# Editing a minibinder against a dioxygenase ferredoxin

The target is the ferredoxin subunit of bifunctional 3-phenylpropionate/cinnamic acid dioxygenase.

Target sequence: MAWVQVAGLADMKEGQGVKICYLGRVVAVFLTEGELYAVDDRCTHAEASLSEGEVFDTEVECPLHGAVFDLVTGEALTFPATRPVGTYPTRVEEGKVLVQVPEDGPGSV

Starting binder sequence: SKLDRIAEVLGDHDTPEEYVEGIMREFGVSREEAINLLRELARHTLEGYAKKAEEGMSKNEARKWPLQIAFFKSLFRELQ

Structure prediction before any mutation:
């Protein structure tokens, strides 16, 4: 597991997602209601980017078919999605937003 | 349950015709019956929202209800 820098906290906008890629993983990070949430960027139903979705409270709407996911748990809340997305820990350190991402796969070099 | 199995098939596919074909395979039924199973899922889902509206619906539930109406309307329009 590695802590990856996403953005400066001052650069994060309420209700918007920021997409990062680390070792082939694409993660969406959201600031909403004063809290940070990180989930898999790929909608589990279709190839769409959740970071581009509209956020309401702690829920995000996939821009392609409108499936809604819970940013806290990753659960799919509406059809057509039925499978959850992965979630990732976040923190703020020295004004920087960080997300904890697995180093699995072809590897830590 | 039967509705859970229908939902799983729906969630494994991308298009209305794929939902129908998947249900036909999963349940061994005709195209017409597969569409009727999708109508059963839609009715159950939307009746759940209507019941919540009678009992007091949260803001987030109220936002998701139109999304689900739109999804099922589009689904059945495409299958005509």
């Amino acid at each position: 597991m590695a802590w990856v820098q996403v953005a400066g906290l001052a650069d994060m906008k309420e209700g918007q997602g920021v997409k990062i890629c680390y070792l082939g993983r694409v993660v969406a990070v959201f600031l909403t209601e004063g809290e940070l949430y990180a989930v898999d960027d790929r909608c589990t139903h279709a190839e769409a980017s959740l970071s581009e979705g509209e956020v309401f409270d702690t829920e995000v709407e996939c821009p392609l078919h409108g499936a809604v996911f819970d940013l806290v748990t990753g659960e799919a809340l509406t059809f057509p999605a039925t499978r959850p997305v992965g979630t990732y820990p976040t923190r703020v350190e020295e004004g920087k937003v960080l997300v904890q991402v697995p180093e699995d796969g072809p590897g830590s070099v | 349950s039967k509705l859970d199995r229908i939902a799983e098939v729906l969630g494994d596919h991308d298009t209305p015709e794929e939902y129908v074909e998947g249900i036909m395979r999963e349940f061994g039924v005709s195209r017409e019956e597969a569409i009727n199973l999708l109508r059963e899922l839609a009715r159950h889902t939307l009746e759940g929202y209507a019941k919540k509206a009678e009992e007091g619906m949260s803001k987030n539930e109220a936002r998701k209800w139109p999304l689900q109406i739109a999804f099922f309307k589009s689904l059945f329009r495409e299958l005509q």

None of these binders has been made or assayed; all structures and binding effects are predictions.

## Helix 4 and the acidic patch

Binder Asn60 hydrogen-bonds to target Asp57 and rests against target Glu59. Could you tell me whether Asn60Thr improves affinity?

No, predicted affinity is steady, so the starting sequence remains the template, the best design so far. Thr60 loses the hydrogen bond but lies against target Phe56, Asp57 and Glu59, while binder Arg63 gains a salt bridge to target Glu54. These changes may offset each other.

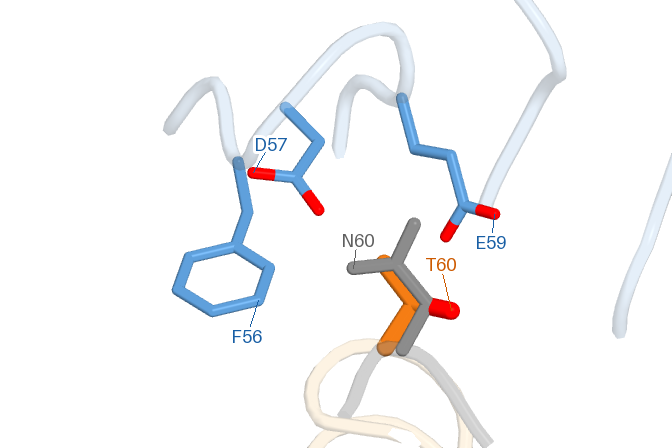
Asn60Thr beside target Phe56, Asp57 and Glu59, with the old side chain gray, the new one orange and target residues blue. These views use one predicted model apiece and draw its polar contacts as dashes; the description keeps to bonds found in a majority of the models.

Binder Asp14 grazes target His45, Ala46 and His65; binder Lys64 salt-bridges target Glu59 and meets target Val68, Leu77 and Thr78. Does a design with Asp14Pro and Lys64Arg bind better or worse?

Better; predicted binding improves, and both edits enter the template. Both positions keep their contacts, while binder Tyr19 and Asn60 gain hydrogen bonds to target His45 and Glu59, respectively. Proline may steady its loop, and arginine may pair better with glutamate, but their contributions cannot be separated.

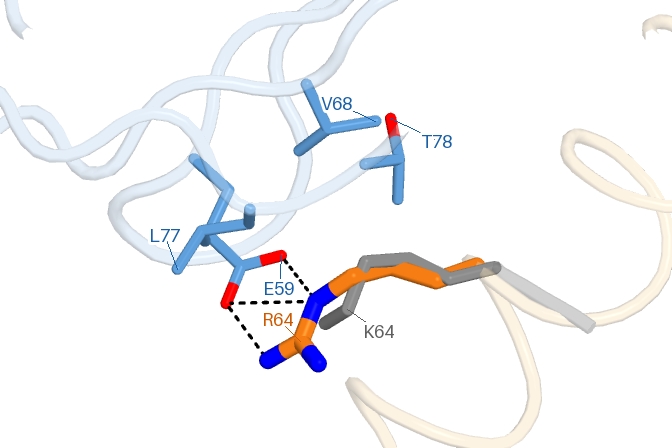
Lys64Arg beside target Glu59, Val68, Leu77 and Thr78.

## The target loops around His45 and Phe79

Binder Asp12 salt-bridges target Arg83, and binder Leu41 leans on target Phe79. With Asp12Gly and Leu41His, would binding get stronger?

No, it is predicted to weaken greatly, and the template stays. The complex is too uncertain to assign contacts. Removing a charge pair and placing a polar ring in a hydrophobic contact could each hurt.

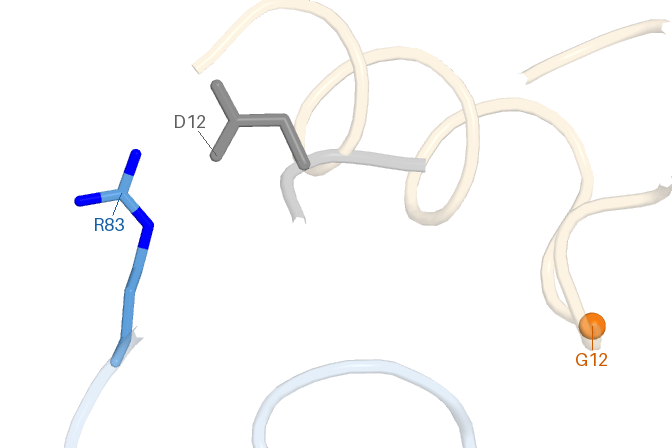
Asp12Gly near target Arg83, with the variant laid onto the template's pose.

Binder Tyr19 hydrogen-bonds to target His45, and binder Phe72 contacts target Phe79. I need a design at least as good as the template. Does Tyr19Leu with Phe72Tyr clear that bar?

No, its predicted binding falls short. Leu19 has no stable target contact, and Tyr72 only brushes target Phe79. Binder Thr45 and Gln68 lose their packing against that ring, and binder Arg64 loses target Val68, although binder Pro14 settles against target Ala46. The added hydroxyl may disturb the pocket around target Phe79, but neither edit is isolated.

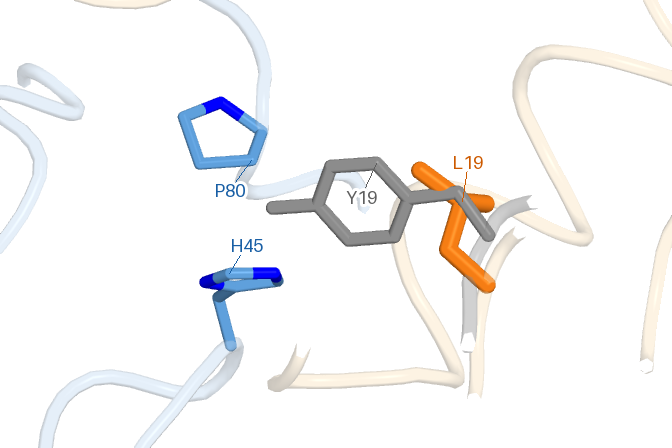
Tyr19Leu near target His45 and Pro80.

Binder Lys2 makes no lasting target contact, while binder Pro14 skims target His45, Ala46 and His65. In which direction do Lys2Arg and Pro14Glu push binding?

Nowhere; computed binding stays about level, and neither edit is kept. Arg2 remains unengaged, Glu14 rests on target Ala46, and binder Arg63 gains a salt bridge to target Glu61. Proline therefore seems dispensable here.

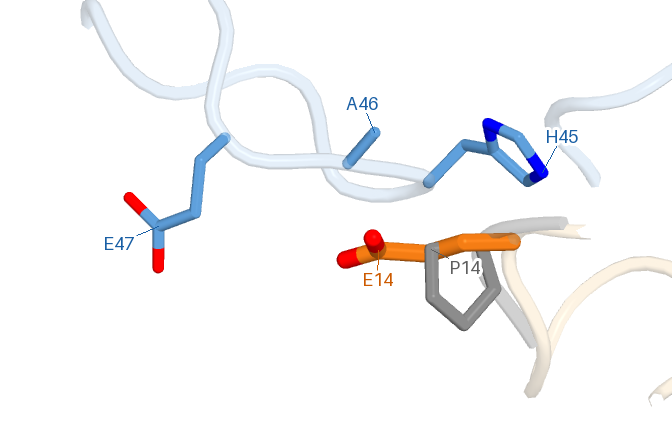
Pro14Glu beside target His45, Ala46 and Glu47.

Binder Gly11 lightly touches target His45, Pro80 and Thr82, next to binder Asp12's salt bridge with target Arg83. Can you say whether Gly11Lys with Asp12Glu improves affinity?

No, predicted affinity drops sharply, and no reliable bound arrangement emerges. Lysine may crowd the space that glycine leaves open, while glutamate's extra length could misalign the salt bridge.

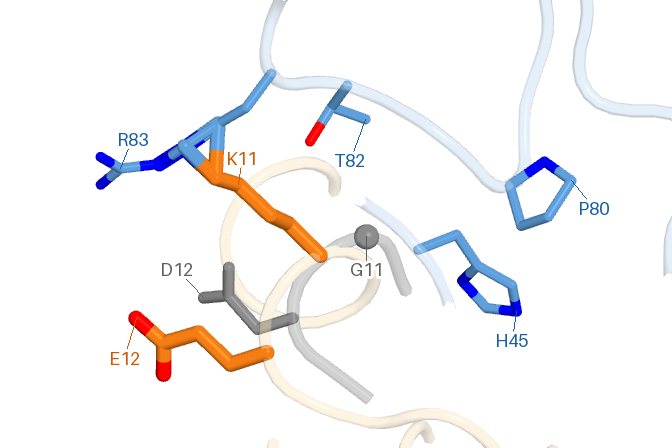
Gly11Lys and Asp12Glu near target His45, Pro80, Thr82 and Arg83.

Binder Leu10 nestles against target Phe79 and Pro80. Suppose I am considering ordering the Leu10Phe design: does it bind better or worse than the template?

Worse; modelled binding drops. Phe10 touches the same residues, so the contacts do not explain the loss. A rigid ring may fit less comfortably than leucine's branched chain.

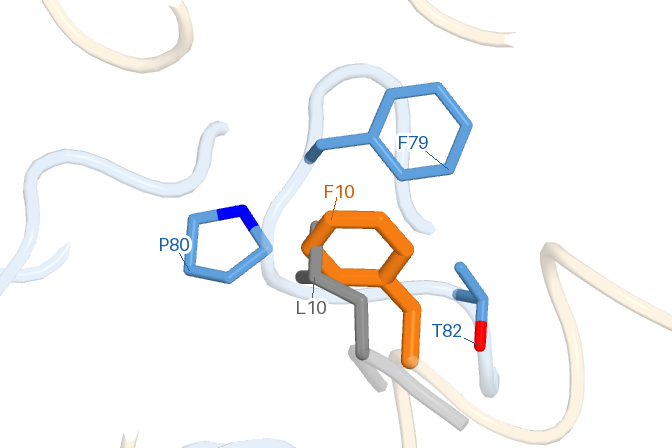
Leu10Phe beside target Phe79, Pro80 and Thr82.

Binder Tyr19 still hydrogen-bonds to target His45, and binder Leu41 adjoins target Phe79. If the binder carried Tyr19Phe and Leu41Ala, would it bind more strongly?

No, binding is expected to be far weaker, with no trustworthy placement on the target. Phenylalanine lacks the hydroxyl, and alanine may leave a cavity beside target Phe79. Both designs that replace Leu41 fare badly, suggesting that it matters, though each carries another edit.

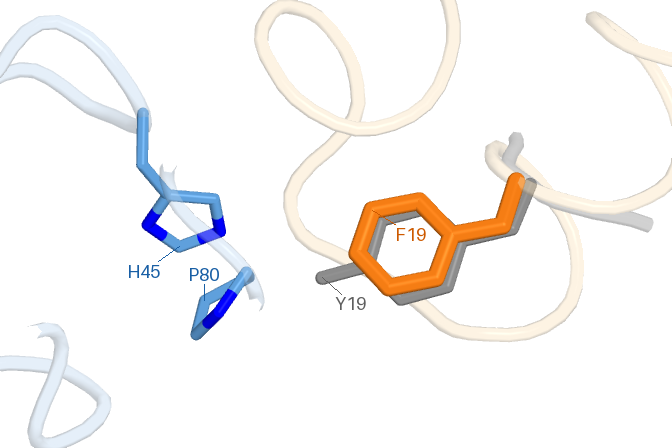
Tyr19Phe near target His45 and Pro80.

## Binder helices 3 and 4

Binder Tyr49 brushes target Leu77 and Thr78. Binder Gln68 lies against target Thr78 and Phe79, hydrogen-bonding to the latter's backbone. Does a design with Tyr49Asp and Gln68Tyr at least match the template?

No, it falls far short in predicted binding, and its contacts cannot be read reliably. A bulky tyrosine probably cannot reproduce glutamine's hydrogen bond, and the aspartate may add its own cost.

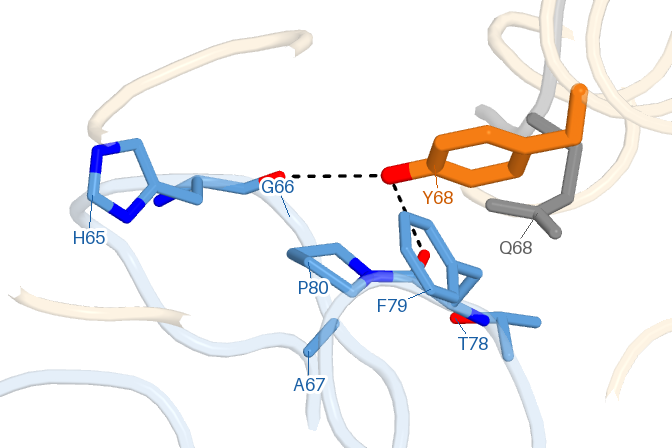
Gln68Tyr among target His65, Gly66, Ala67, Thr78, Phe79 and Pro80.

Given binder Tyr49's faint contact with target Leu77 and Thr78, which way does Tyr49Gln alone push binding?

Downward, according to the prediction. Gln49 has no persistent target contact, and binder Asn60 trades its hydrogen bond to target Asp57 for contact with target Phe56. The tyrosine may support the interface more than its light touch suggests.

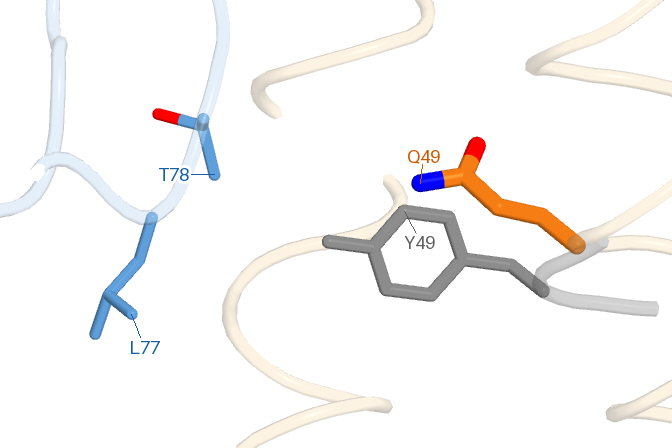
Tyr49Gln near target Leu77 and Thr78.

Binder Pro66 sits in helix 4 without consistently touching the target. Could you tell me whether Pro66Ile improves affinity?

Yes, predicted affinity improves, and this design becomes the template. Ile66 is likewise unengaged. Binder Arg63 gains a salt bridge to target Glu61, while binder Asn60 loses its hydrogen bond to target Glu59. Proline interrupts helical hydrogen bonding, so replacing it plausibly steadies a helix that carries much of the interface.

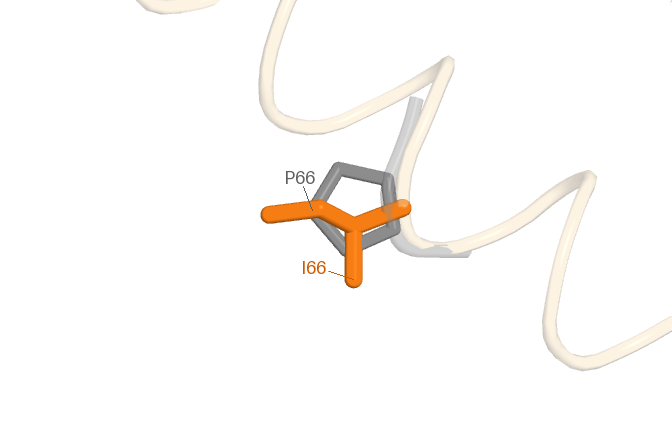
Pro66Ile, with no target residue close enough to be drawn.

## Around target Pro80

Binder Pro14 grazes target His45, Ala46 and His65, and binder Phe71 presses on target Phe79 and Pro80. Would Pro14Thr with Phe71Ile strengthen binding?

No, computed binding weakens greatly instead. Thr14 meets target His45, and Ile71 keeps the ring's partners. Binder Leu67 loses target Glu61, while binder Asn60 gains a hydrogen bond to target Phe56's backbone. Since position 14 tolerates glutamate, the lost aromatic surface is the likelier cause, though this is unproven.

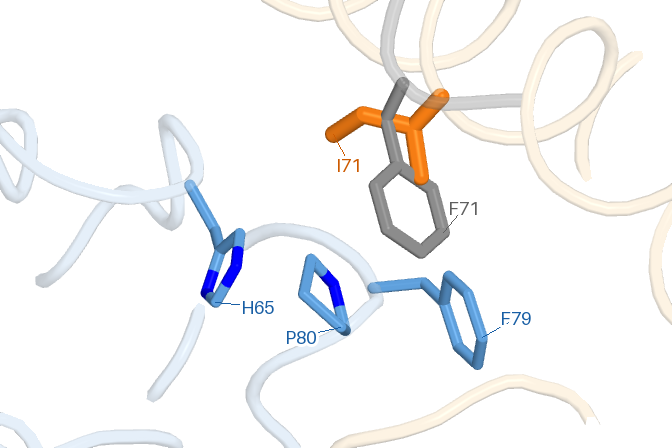
Phe71Ile beside target His65, Phe79 and Pro80.

Binder Gly11 now skims target Thr44, His45, Pro80 and Thr82. If I need binding at least equal to the template's, does Gly11Lys alone qualify?

No, it is predicted to fall far short. Lys11 only grazes target Thr82 and Arg83, and binder Leu10 loses target Pro80, although binder Asn60 gains a hydrogen bond to target Phe56's backbone. The added side chain may wedge helix 1 away from the target.

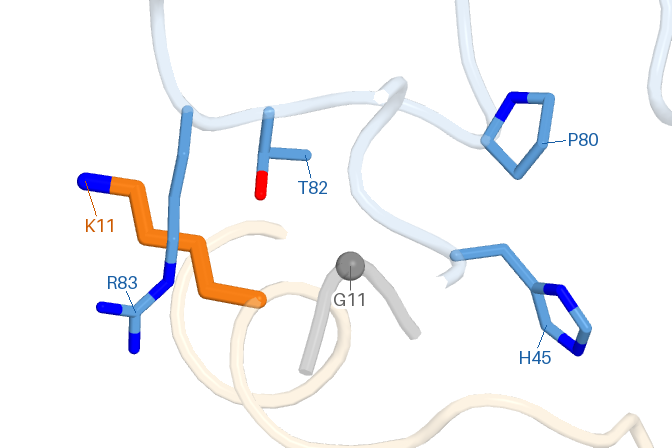
Gly11Lys near target His45, Pro80, Thr82 and Arg83.

## The acidic patch and neighboring loops

Binder Tyr19 hydrogen-bonds to target His45. Binder Asn60 lies against target Asp57 and Glu59, hydrogen-bonding to the former. In which direction do Tyr19Val and Asn60Ser move binding?

Upward in the prediction, and both edits join the template. Val19 makes no stable target contact, and Ser60 just reaches target Asp57 and Glu59. The contacts leave the gain unexplained, but neither hydrogen bond appears essential.

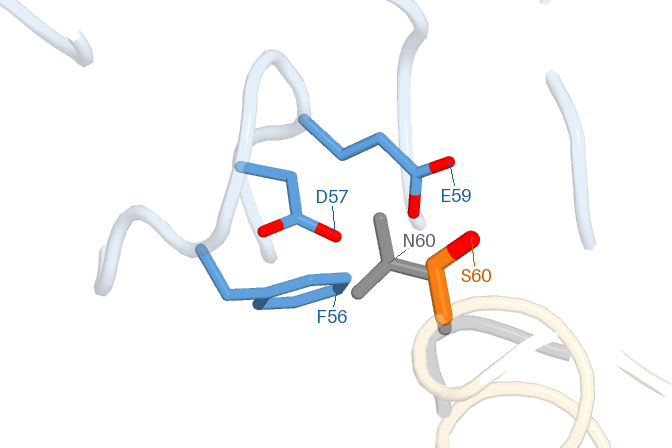
Asn60Ser beside target Phe56, Asp57 and Glu59.

Binder Leu67 rests on target Glu61, and binder Phe71 on target Phe79 and Pro80. Can you say whether Leu67His with Phe71Trp improves affinity?

No, modelled affinity drops. His67 hydrogen-bonds to target Glu61, and Trp71 retains the same partners. The hydrogen bond may not repay the loss of leucine's packing, or tryptophan may be too large.

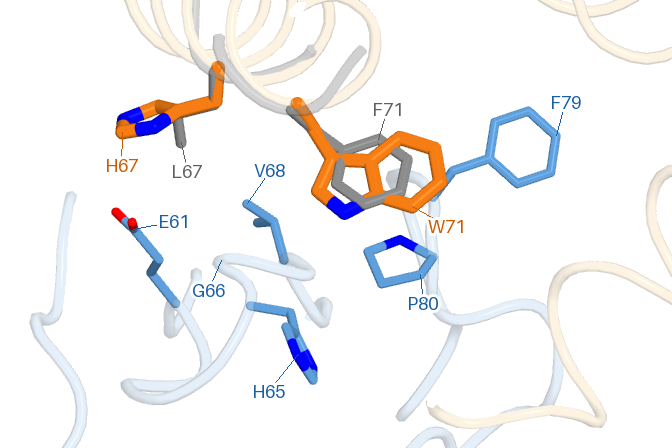
Leu67His and Phe71Trp among target Glu61, His65, Gly66, Val68, Phe79 and Pro80.

Binder Gly11 brushes target Thr44, His45, Pro80, Thr82 and Arg83. Binder Arg64 lies along target Glu59, Val68, Leu77 and Thr78, salt-bridging the glutamate. Before ordering Gly11Leu with Arg64Lys, should I expect better or worse binding?

Much worse; predicted binding falls steeply, leaving no dependable model of the complex. Lysine makes similar contacts in the starting binder, so crowding at position 11 is the more plausible cause.

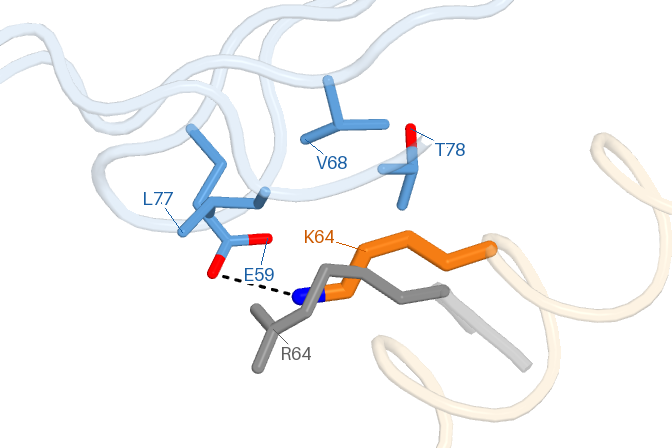
Arg64Lys beside target Glu59, Val68, Leu77 and Thr78.

## The whole interface

The best design carries Asp14Pro, Tyr19Val, Asn60Ser, Lys64Arg and Pro66Ile, and is predicted to bind far better than the starting binder.

Its sequence: SKLDRIAEVLGDHPTPEEVVEGIMREFGVSREEAINLLRELARHTLEGYAKKAEEGMSKSEARRWILQIAFFKSLFRELQ

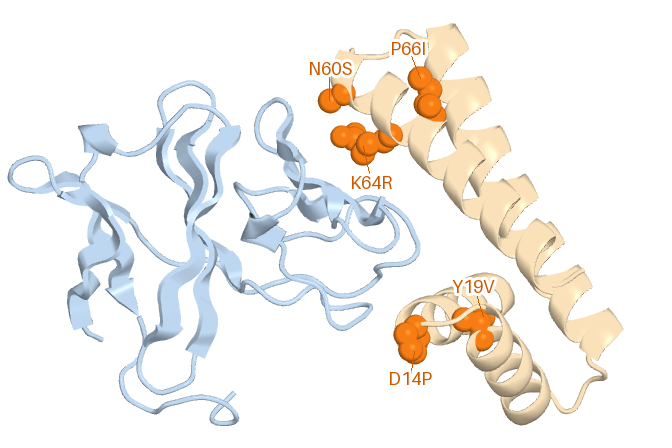
The final complex, with the target pale blue, the binder pale orange and side chains that differ from the start as orange spheres.

The predictions favor a largely hydrophobic pocket for target Phe79, built from binder Ala7, Leu10, Leu41, Thr45, Phe71 and Phe72, with Leu10 and Phe71 also covering target Pro80. Binder Gln68 hydrogen-bonds to target Phe79's backbone, and binder His13 makes a backbone hydrogen bond with target His45.

Around this pocket, they favor complementary charges: binder Asp12 for target Arg83, binder Arg63 for target Glu54 and Glu61, and binder Arg64 for target Glu59. They also prefer glycine at binder position 11, tyrosine at 49 and isoleucine over proline at 66, while positions 14, 19 and 60 appear more adaptable.

They argue against bulk at binder position 11, phenylalanine at 10 and, less certainly because those edits come in pairs, resizing or adding polarity to binder Leu41, Leu67, Phe71 or Phe72.